# Nanobody edits against a Leptospira PF09345 domain protein

A phenylalanine is the lone aromatic residue in a largely polar site, formed mostly of strands and loops, on this PF09345 domain protein from Leptospira.

Target sequence: MSLNNQIFSEDQLQLEVVDGDEILIRWLGKSVQRNPSQFIIPTLSDVMKRGSNQHKAVIWDFRELEYMNSSTITPVIKTLEMIKKGNGKVKLIYNKTKKWQDLSFSALRIFETKDGRIQVIGQ

Starting nanobody: QVQLVESGGGLVQPGGSLRLSCAASGFTFSQRFMNWVRQPPGKGLEWVSGIGSKGITTTYADSVEGRFTIIRDNDKKMVYLQMTSLKTEDTAVYYCARYVRINRNGGAKHEGQGTQVTVSS

Structure prediction before any mutation:
């Protein structure tokens, strides 16, 4: 497969997907749409399916995300619920020194699995 | 109506420099993540660089990182691509875009006519 980036850009939000030993999704810009699920869920679902088919973990890297409205947490949670019921592997990485990220993402540790399929990592 | 007008392309030698400009109108430019994409001869569109609405977040394709710089001016509704150390593989029509959906098999749309960059000795 090509090493070219896959780019999904809508409104003020960009998701940059980089194939490697793990599949990296960089969250860039701002998520401010009233109903972001129409963009976010299909994109995350497609990437998670590819990761599962290739037996690779998918990294959701939020560290460069500038802002996220309250509506954006819904598609993140919904996708985590689907992963927990299935067999996908995800590492959610956020910047713990950004207070809004620490508040928003640390609560998602309730989705972590004992076998390490779902990890939520403050850095 | 939305218009994106690219300019600044031309013929340059390998190692040369160009600055591309994109003039935007018909939408709230300052509230959009903006991108440069390019179409090499006989190939599909490929992503080059992107810049967040405030100009703080910038990102680059591996093939151009270190050589190209994306800049925006929200007051003038302009996006620029400063290109240096140009290579023959940079030959393409360059477009700015506010919607990008590019996967491993190509696929995006552009709203402007583009500007041709030709890098040849």
């Amino acid at each position: 497969m090509s090493l070219n980036n896959q780019i999904f850009s809508e409104d003020q939000l960009q998701l940059e997907v980089v194939d490697g030993d793990e599949i990296l999704i960089r969250w860039l810009g701002k998520s401010v749409q009233r109903n972001p699920s129409q963009f976010i869920i299909p994109t995350l679902s497609d990437v998670m399916k590819r990761g599962s088919n290739q037996h690779k973990a998918v990294i959701w890297d939020f560290r460069e995300l500038e802002y996220m409205n309250s509506s954006t947490i819904t598609p993140v949670i919904k996708t985590l619920e689907m992963i927990k019921k299935g067999n996908g592997k995800v590492k959610l990485i956020y910047n713990k020194t950004k207070k809004w990220q620490d508040l928003s993402f640390s609560a998602l540790r309730i989705f972590e699995t004992k076998d390490g399929r779902i990890q939520v990592i403050g850095q | 109506q939305v218009q994106l007008v690219e300019s600044g392309g031309g013929l340059v030698q390998p190692g040369g420099s160009l600055r591309l400009s994109c003039a935007a109108s018909g939408f709230t430019f300052s509230q959009r993540f903006m991108n440069w994409v390019r179409q090499p001869p006989g190939k599909g569109l490929e992503w080059v660089s992107g810049i967040g609405s405030k100009g703080i977040t910038t990102t680059y394709a591996d093939s151009v990182e270190g050589r190209f710089t994306i800049i925006r001016d929200n007051d003038k509704k302009m996006v620029y691509l400063q290109m240096t150390s140009l290579k023959t593989e940079d030959t393409a029509v360059y477009y700015c875009a506010r919607y990008v959906r590019i996967n491993r098999n190509g696929g995006a749309k552009h709203e402007g006519q583009g500007t041709q960059v030709t890098v040849s000795s």

The structures and outcomes here are computed predictions, with no measured affinities behind them. Numbering is sequential along each chain, not by an antibody scheme. All edits are in the binder, and each mutant is compared with the parent, the best design so far.

1. What does threonine in place of Asn35 do, given that the asparagine hydrogen-bonds to target Ser9 and Gln14? It is predicted to be very harmful. No reliable binding pose emerges, but the shorter, branched threonine plausibly cannot reach those partners.

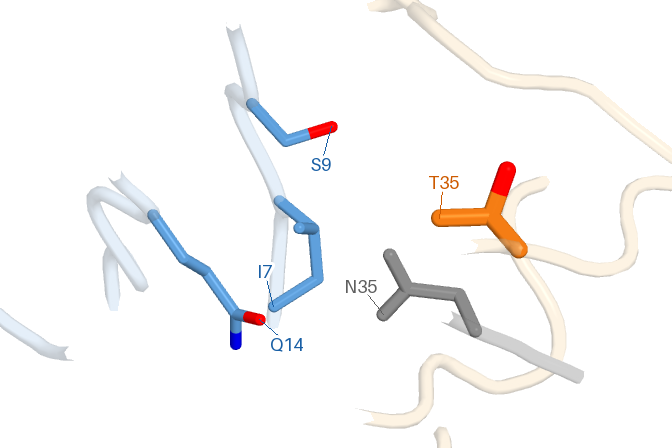
Threonine (orange, new) in place of Asn35 (gray, old), with target Ile7, Ser9 and Gln14 (blue). Dashes in these pictures mark polar contacts in a single prediction; the discussion ignores those that don't recur across predictions.

2. How do leucine in place of Gln31, asparagine in place of Phe33 and tyrosine in place of Ile56 fare? Phe33 lies against target Gln12, Gln14, Leu28 and Gly29 and shares a backbone hydrogen bond with Asp11; the other two only graze the target. The mutant comes out behind in the prediction, its placement uncertain. Losing the ring's broad contact is a likely cause, though no edit is isolated.

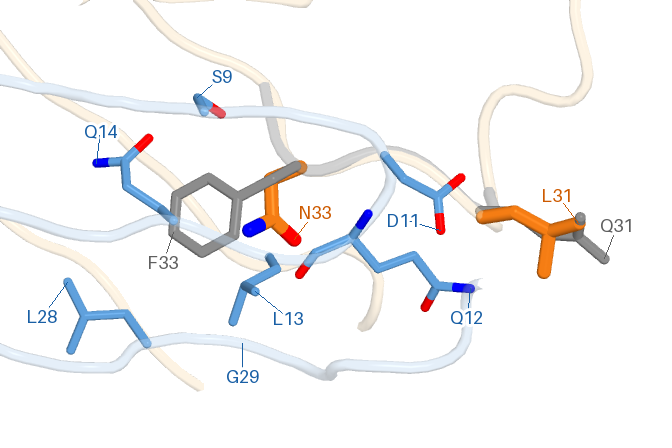
Asparagine in place of Phe33 and leucine in place of Gln31, overlaid on the parent's pose near target Asp11, Gln12 and Leu28.

3. What about histidine in place of Arg32, aspartate in place of Asn35 and valine in place of Ile102? On the target, Arg32 touches Asp11, Asn35 bonds to Ser9 and Gln14, and Ile102 pairs backbones with Ile7. The prediction puts this mutant far behind, without a dependable pose. Added negative charge may suit this acidic site poorly, but the edits cannot be separated.

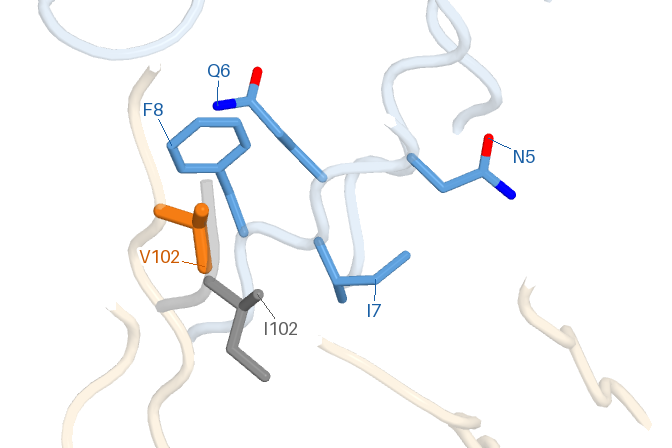
Valine in place of Ile102, with target Gln6, Ile7 and Phe8.

4. Does proline in place of Ile102 matter, where the backbone bonds to target Ile7? It is predicted to be harmful. The new contacts are uncertain, but proline lacks an amide hydrogen and constrains the chain, which may disturb the local fit.

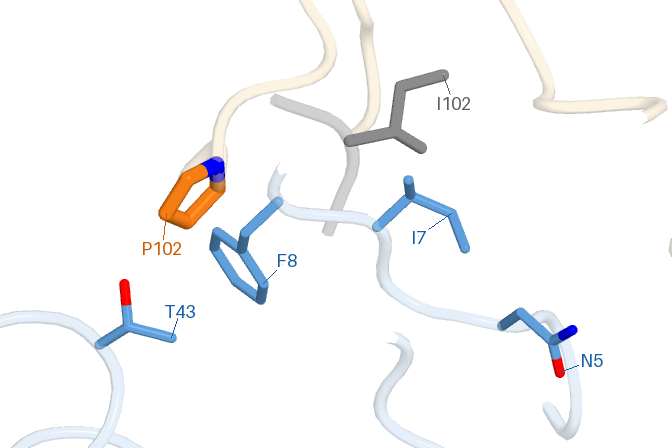
Proline in place of Ile102, overlaid on the parent's pose near target Ile7 and Phe8.

5. What follows from serine in place of Tyr99, which only brushes target Ser9? The edit is predicted to be helpful and is carried forward. Serine makes only glancing contact with target Ser9 and Glu10, so the contacts do not explain the gain.

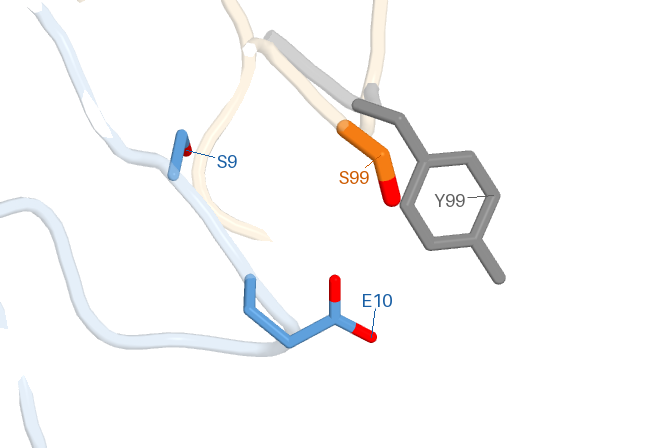
Serine in place of Tyr99, with target Ser9 and Glu10.

6. How do tyrosine in place of Phe33, histidine in place of Asn35 and histidine in place of Ile56 fare? On the target, Phe33 covers the patch around Leu28, Asn35 bonds to Ser9 and Gln14, and Ile56 skims Glu66. Together they are predicted to be very harmful. No trustworthy pose results; larger side chains at 33 and 35 might crowd target Gln14.

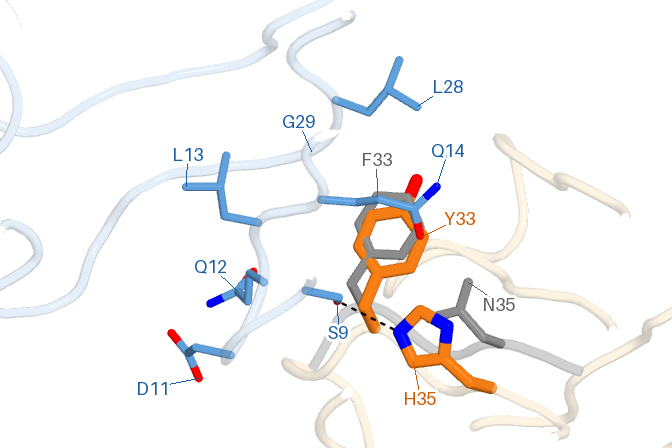
Tyrosine in place of Phe33 and histidine in place of Asn35, with target Ser9, Gln14 and Leu28.

7. And tyrosine in place of Ile102, the backbone partner of target Ile7? This mutant comes out far behind in the prediction and cannot be placed reliably. Tyrosine keeps the amide hydrogen that proline lacks, so side-chain shape probably matters here too.

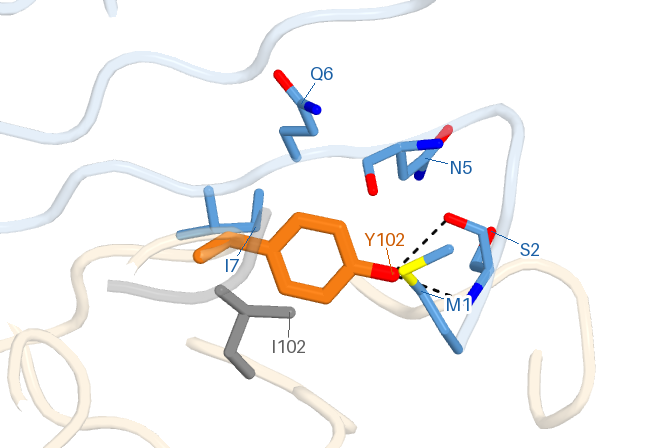
Tyrosine in place of Ile102, with target Asn5, Gln6 and Ile7.

8. What does threonine in place of Asn103 do against target Phe8, the site's lone aromatic? The mutant comes out ahead in the prediction and becomes the parent. Threonine touches the same ring, leaving the reason unclear; its methyl group or preference for an extended backbone may help.

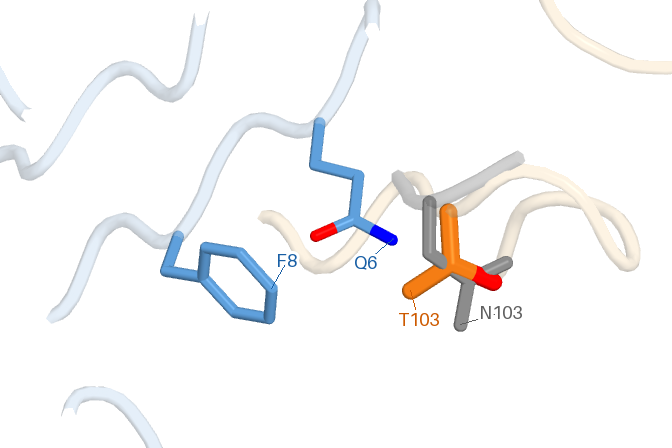
Threonine in place of Asn103, with target Gln6 and Phe8.

9. What about arginine in place of Thr57, which rests on target Leu28 and hydrogen-bonds to Glu66? It is predicted to be very harmful. Arginine keeps the Leu28 contact and forms salt bridges with target Glu16 and Glu64, but approaches the target's positive Arg26, and the pose shifts. Binder Arg32 and Arg101 also gain salt bridges, while Phe33 loses its backbone bond to target Asp11, Asn35 its bond to target Gln14, and Trp47 its contact with target Glu16. The new charge pairs apparently cannot repay the disturbed fit.

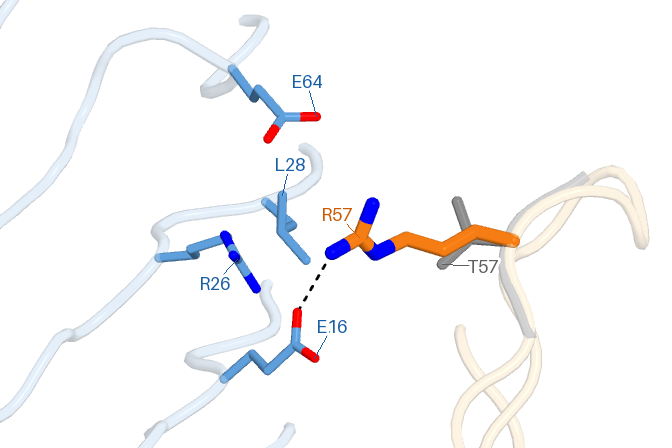
Arginine in place of Thr57, with the parent overlaid on the new pose near target Glu16, Arg26, Leu28 and Glu64.

10. What comes of tyrosine in place of Arg32, proline in place of Ser53 and asparagine in place of Thr103? The old residues meet target Asp11, Gln12 and Phe8, respectively. The prediction leaves this mutant far behind, with no settled pose. Proline removes the hydroxyl suited to bonding Gln12, and asparagine reverses a helpful edit, but each edit's share is unknown.

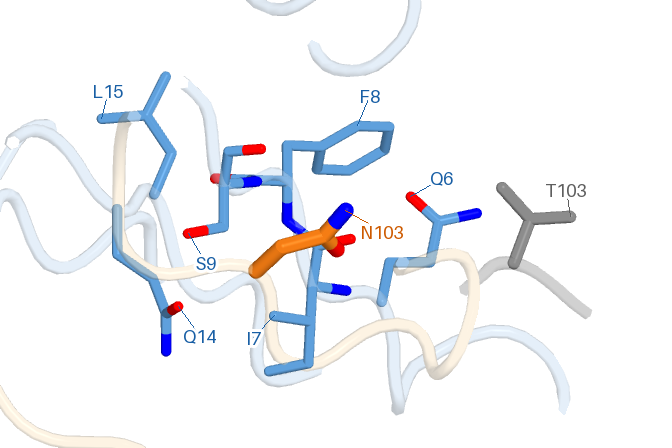
Asparagine in place of Thr103, overlaid on the parent's pose near target Ile7, Phe8 and Ser9.

11. How do asparagine in place of Arg32, threonine in place of Arg98 and leucine in place of Ile102 fare? The old residues touch target Asp11, graze Ser9 and bond to Ile7, respectively. The combination is predicted to be very harmful, and its contacts are uncertain. Removing two positive charges near an acidic surface, or reshaping position 102, could be responsible.

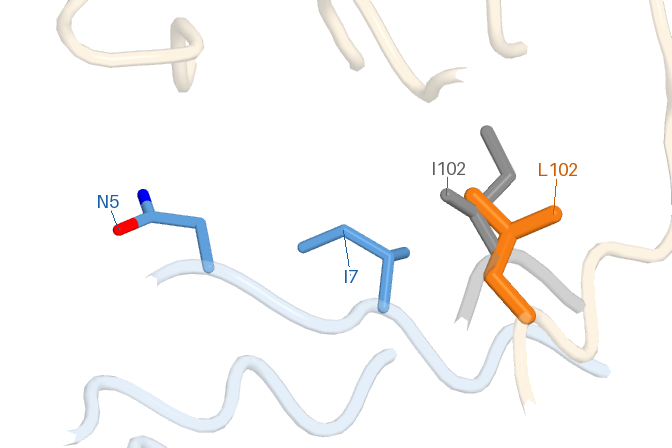
Leucine in place of Ile102, with target Asn5 and Ile7.

12. Does serine in place of Gly52 matter, when the glycine has no consistent target contact? It is predicted to be helpful and is kept. Serine hydrogen-bonds to target Glu66, and binder Ile56 now settles against that glutamate. A small hydroxyl probably supplies a donor without crowding.

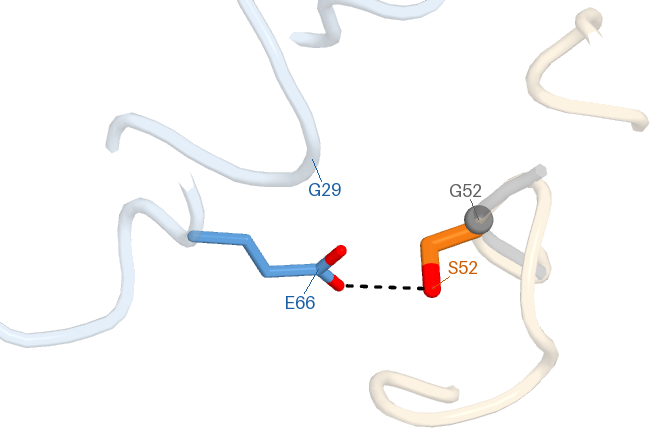
Serine in place of Gly52, with target Gly29 and Glu66.

13. What about lysine in place of Arg32, tyrosine in place of Thr59 and tryptophan in place of Arg104? On the target, Arg32 touches Asp11, Thr59 bonds to Glu16, and Arg104 contacts Gln6 and forms a salt bridge with Asp19 near Arg50. The mutant comes out far behind in the prediction, lacking a credible pose. Two bulky rings may displace polar contacts, though no single edit can be blamed.

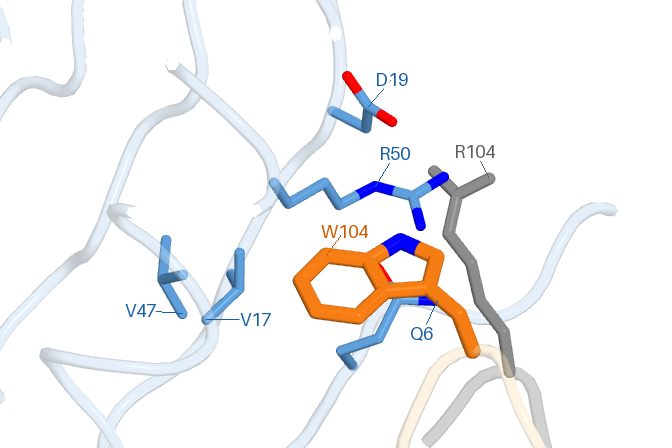
Tryptophan in place of Arg104, with target Gln6, Asp19 and Arg50.

14. What follows from serine in place of Lys54, arginine in place of Ser99 and threonine in place of Val100? On the target, Lys54 touches Lys30, Ser99 now hydrogen-bonds to Glu10, and Val100 lies against Ile7 and Ser9. The set is predicted to be helpful and is carried forward. Ser54 bonds to target Glu66, Arg99 forms a salt bridge with target Glu10, and Thr100 retains the Ile7 contact and a backbone bond to Ser9. Binder Ile56 loses its contact with target Glu66, and Arg101 its salt bridge with target Asp46. Better charge matching may outweigh those losses, but credit belongs to the set.

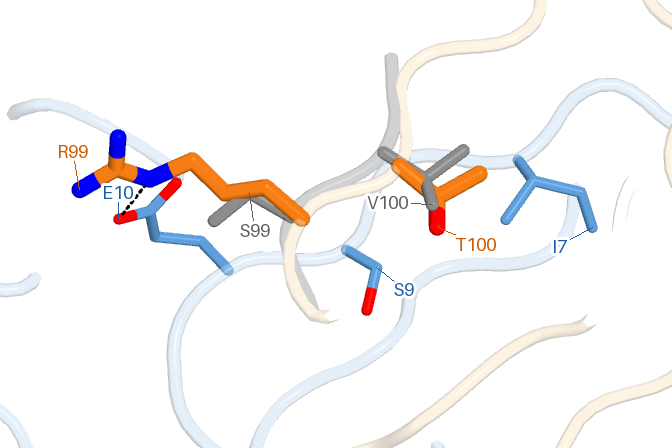
Threonine in place of Val100 and arginine in place of Ser99, with target Ile7, Ser9 and Glu10.

15. What does glutamate in place of Thr59 do, where the threonine touches and hydrogen-bonds to target Glu16? The prediction puts it far behind. No reliable pose emerges, but swapping a hydroxyl for a carboxylate beside another carboxylate likely turns attraction into repulsion.

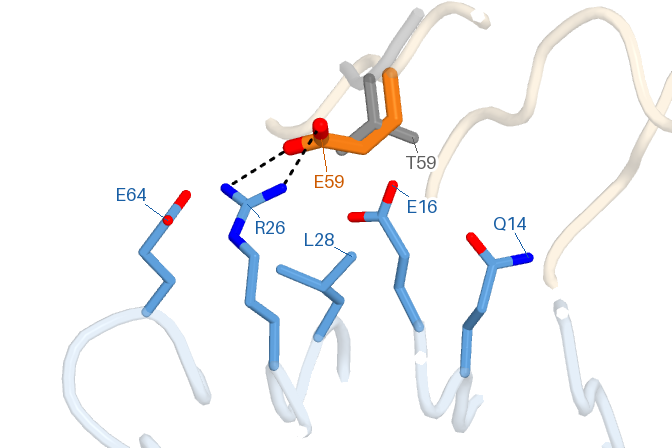
Glutamate in place of Thr59, with target Glu16, Arg26 and Glu64.

The best design is mutant 14, which carries Ser52, Ser54, Arg99, Thr100 and Thr103. It comes out far ahead of the start in the prediction, with a confidently modelled interface.

Final sequence: QVQLVESGGGLVQPGGSLRLSCAASGFTFSQRFMNWVRQPPGKGLEWVSGISSSGITTTYADSVEGRFTIIRDNDKKMVYLQMTSLKTEDTAVYYCARRTRITRNGGAKHEGQGTQVTVSS

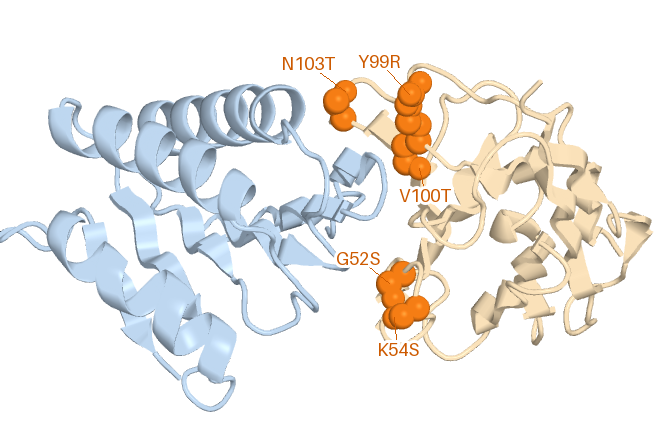
The final complex, with the target pale blue, the binder pale orange and side chains that differ from the start as orange spheres.

The predictions favor a binder whose backbone at 100 and 102 pairs with target Ser9 and Ile7, with isoleucine at 102 and threonine at 103 beside target Phe8. They favor keeping binder Phe33 over target Leu28 and Asn35 at target Gln14. Small hydroxyl side chains suit binder positions 52, 54 and 57 around target Glu66, 53 at Gln12 and 59 at Glu16, while arginine at 99 complements target Glu10. Support for the side chains at 33, 53, 54 and 100, and for Arg99, comes only from combined edits. The predictions argue against proline or tyrosine at 102, threonine at 35, an acid at 59, and arginine at 57, even when it adds salt bridges.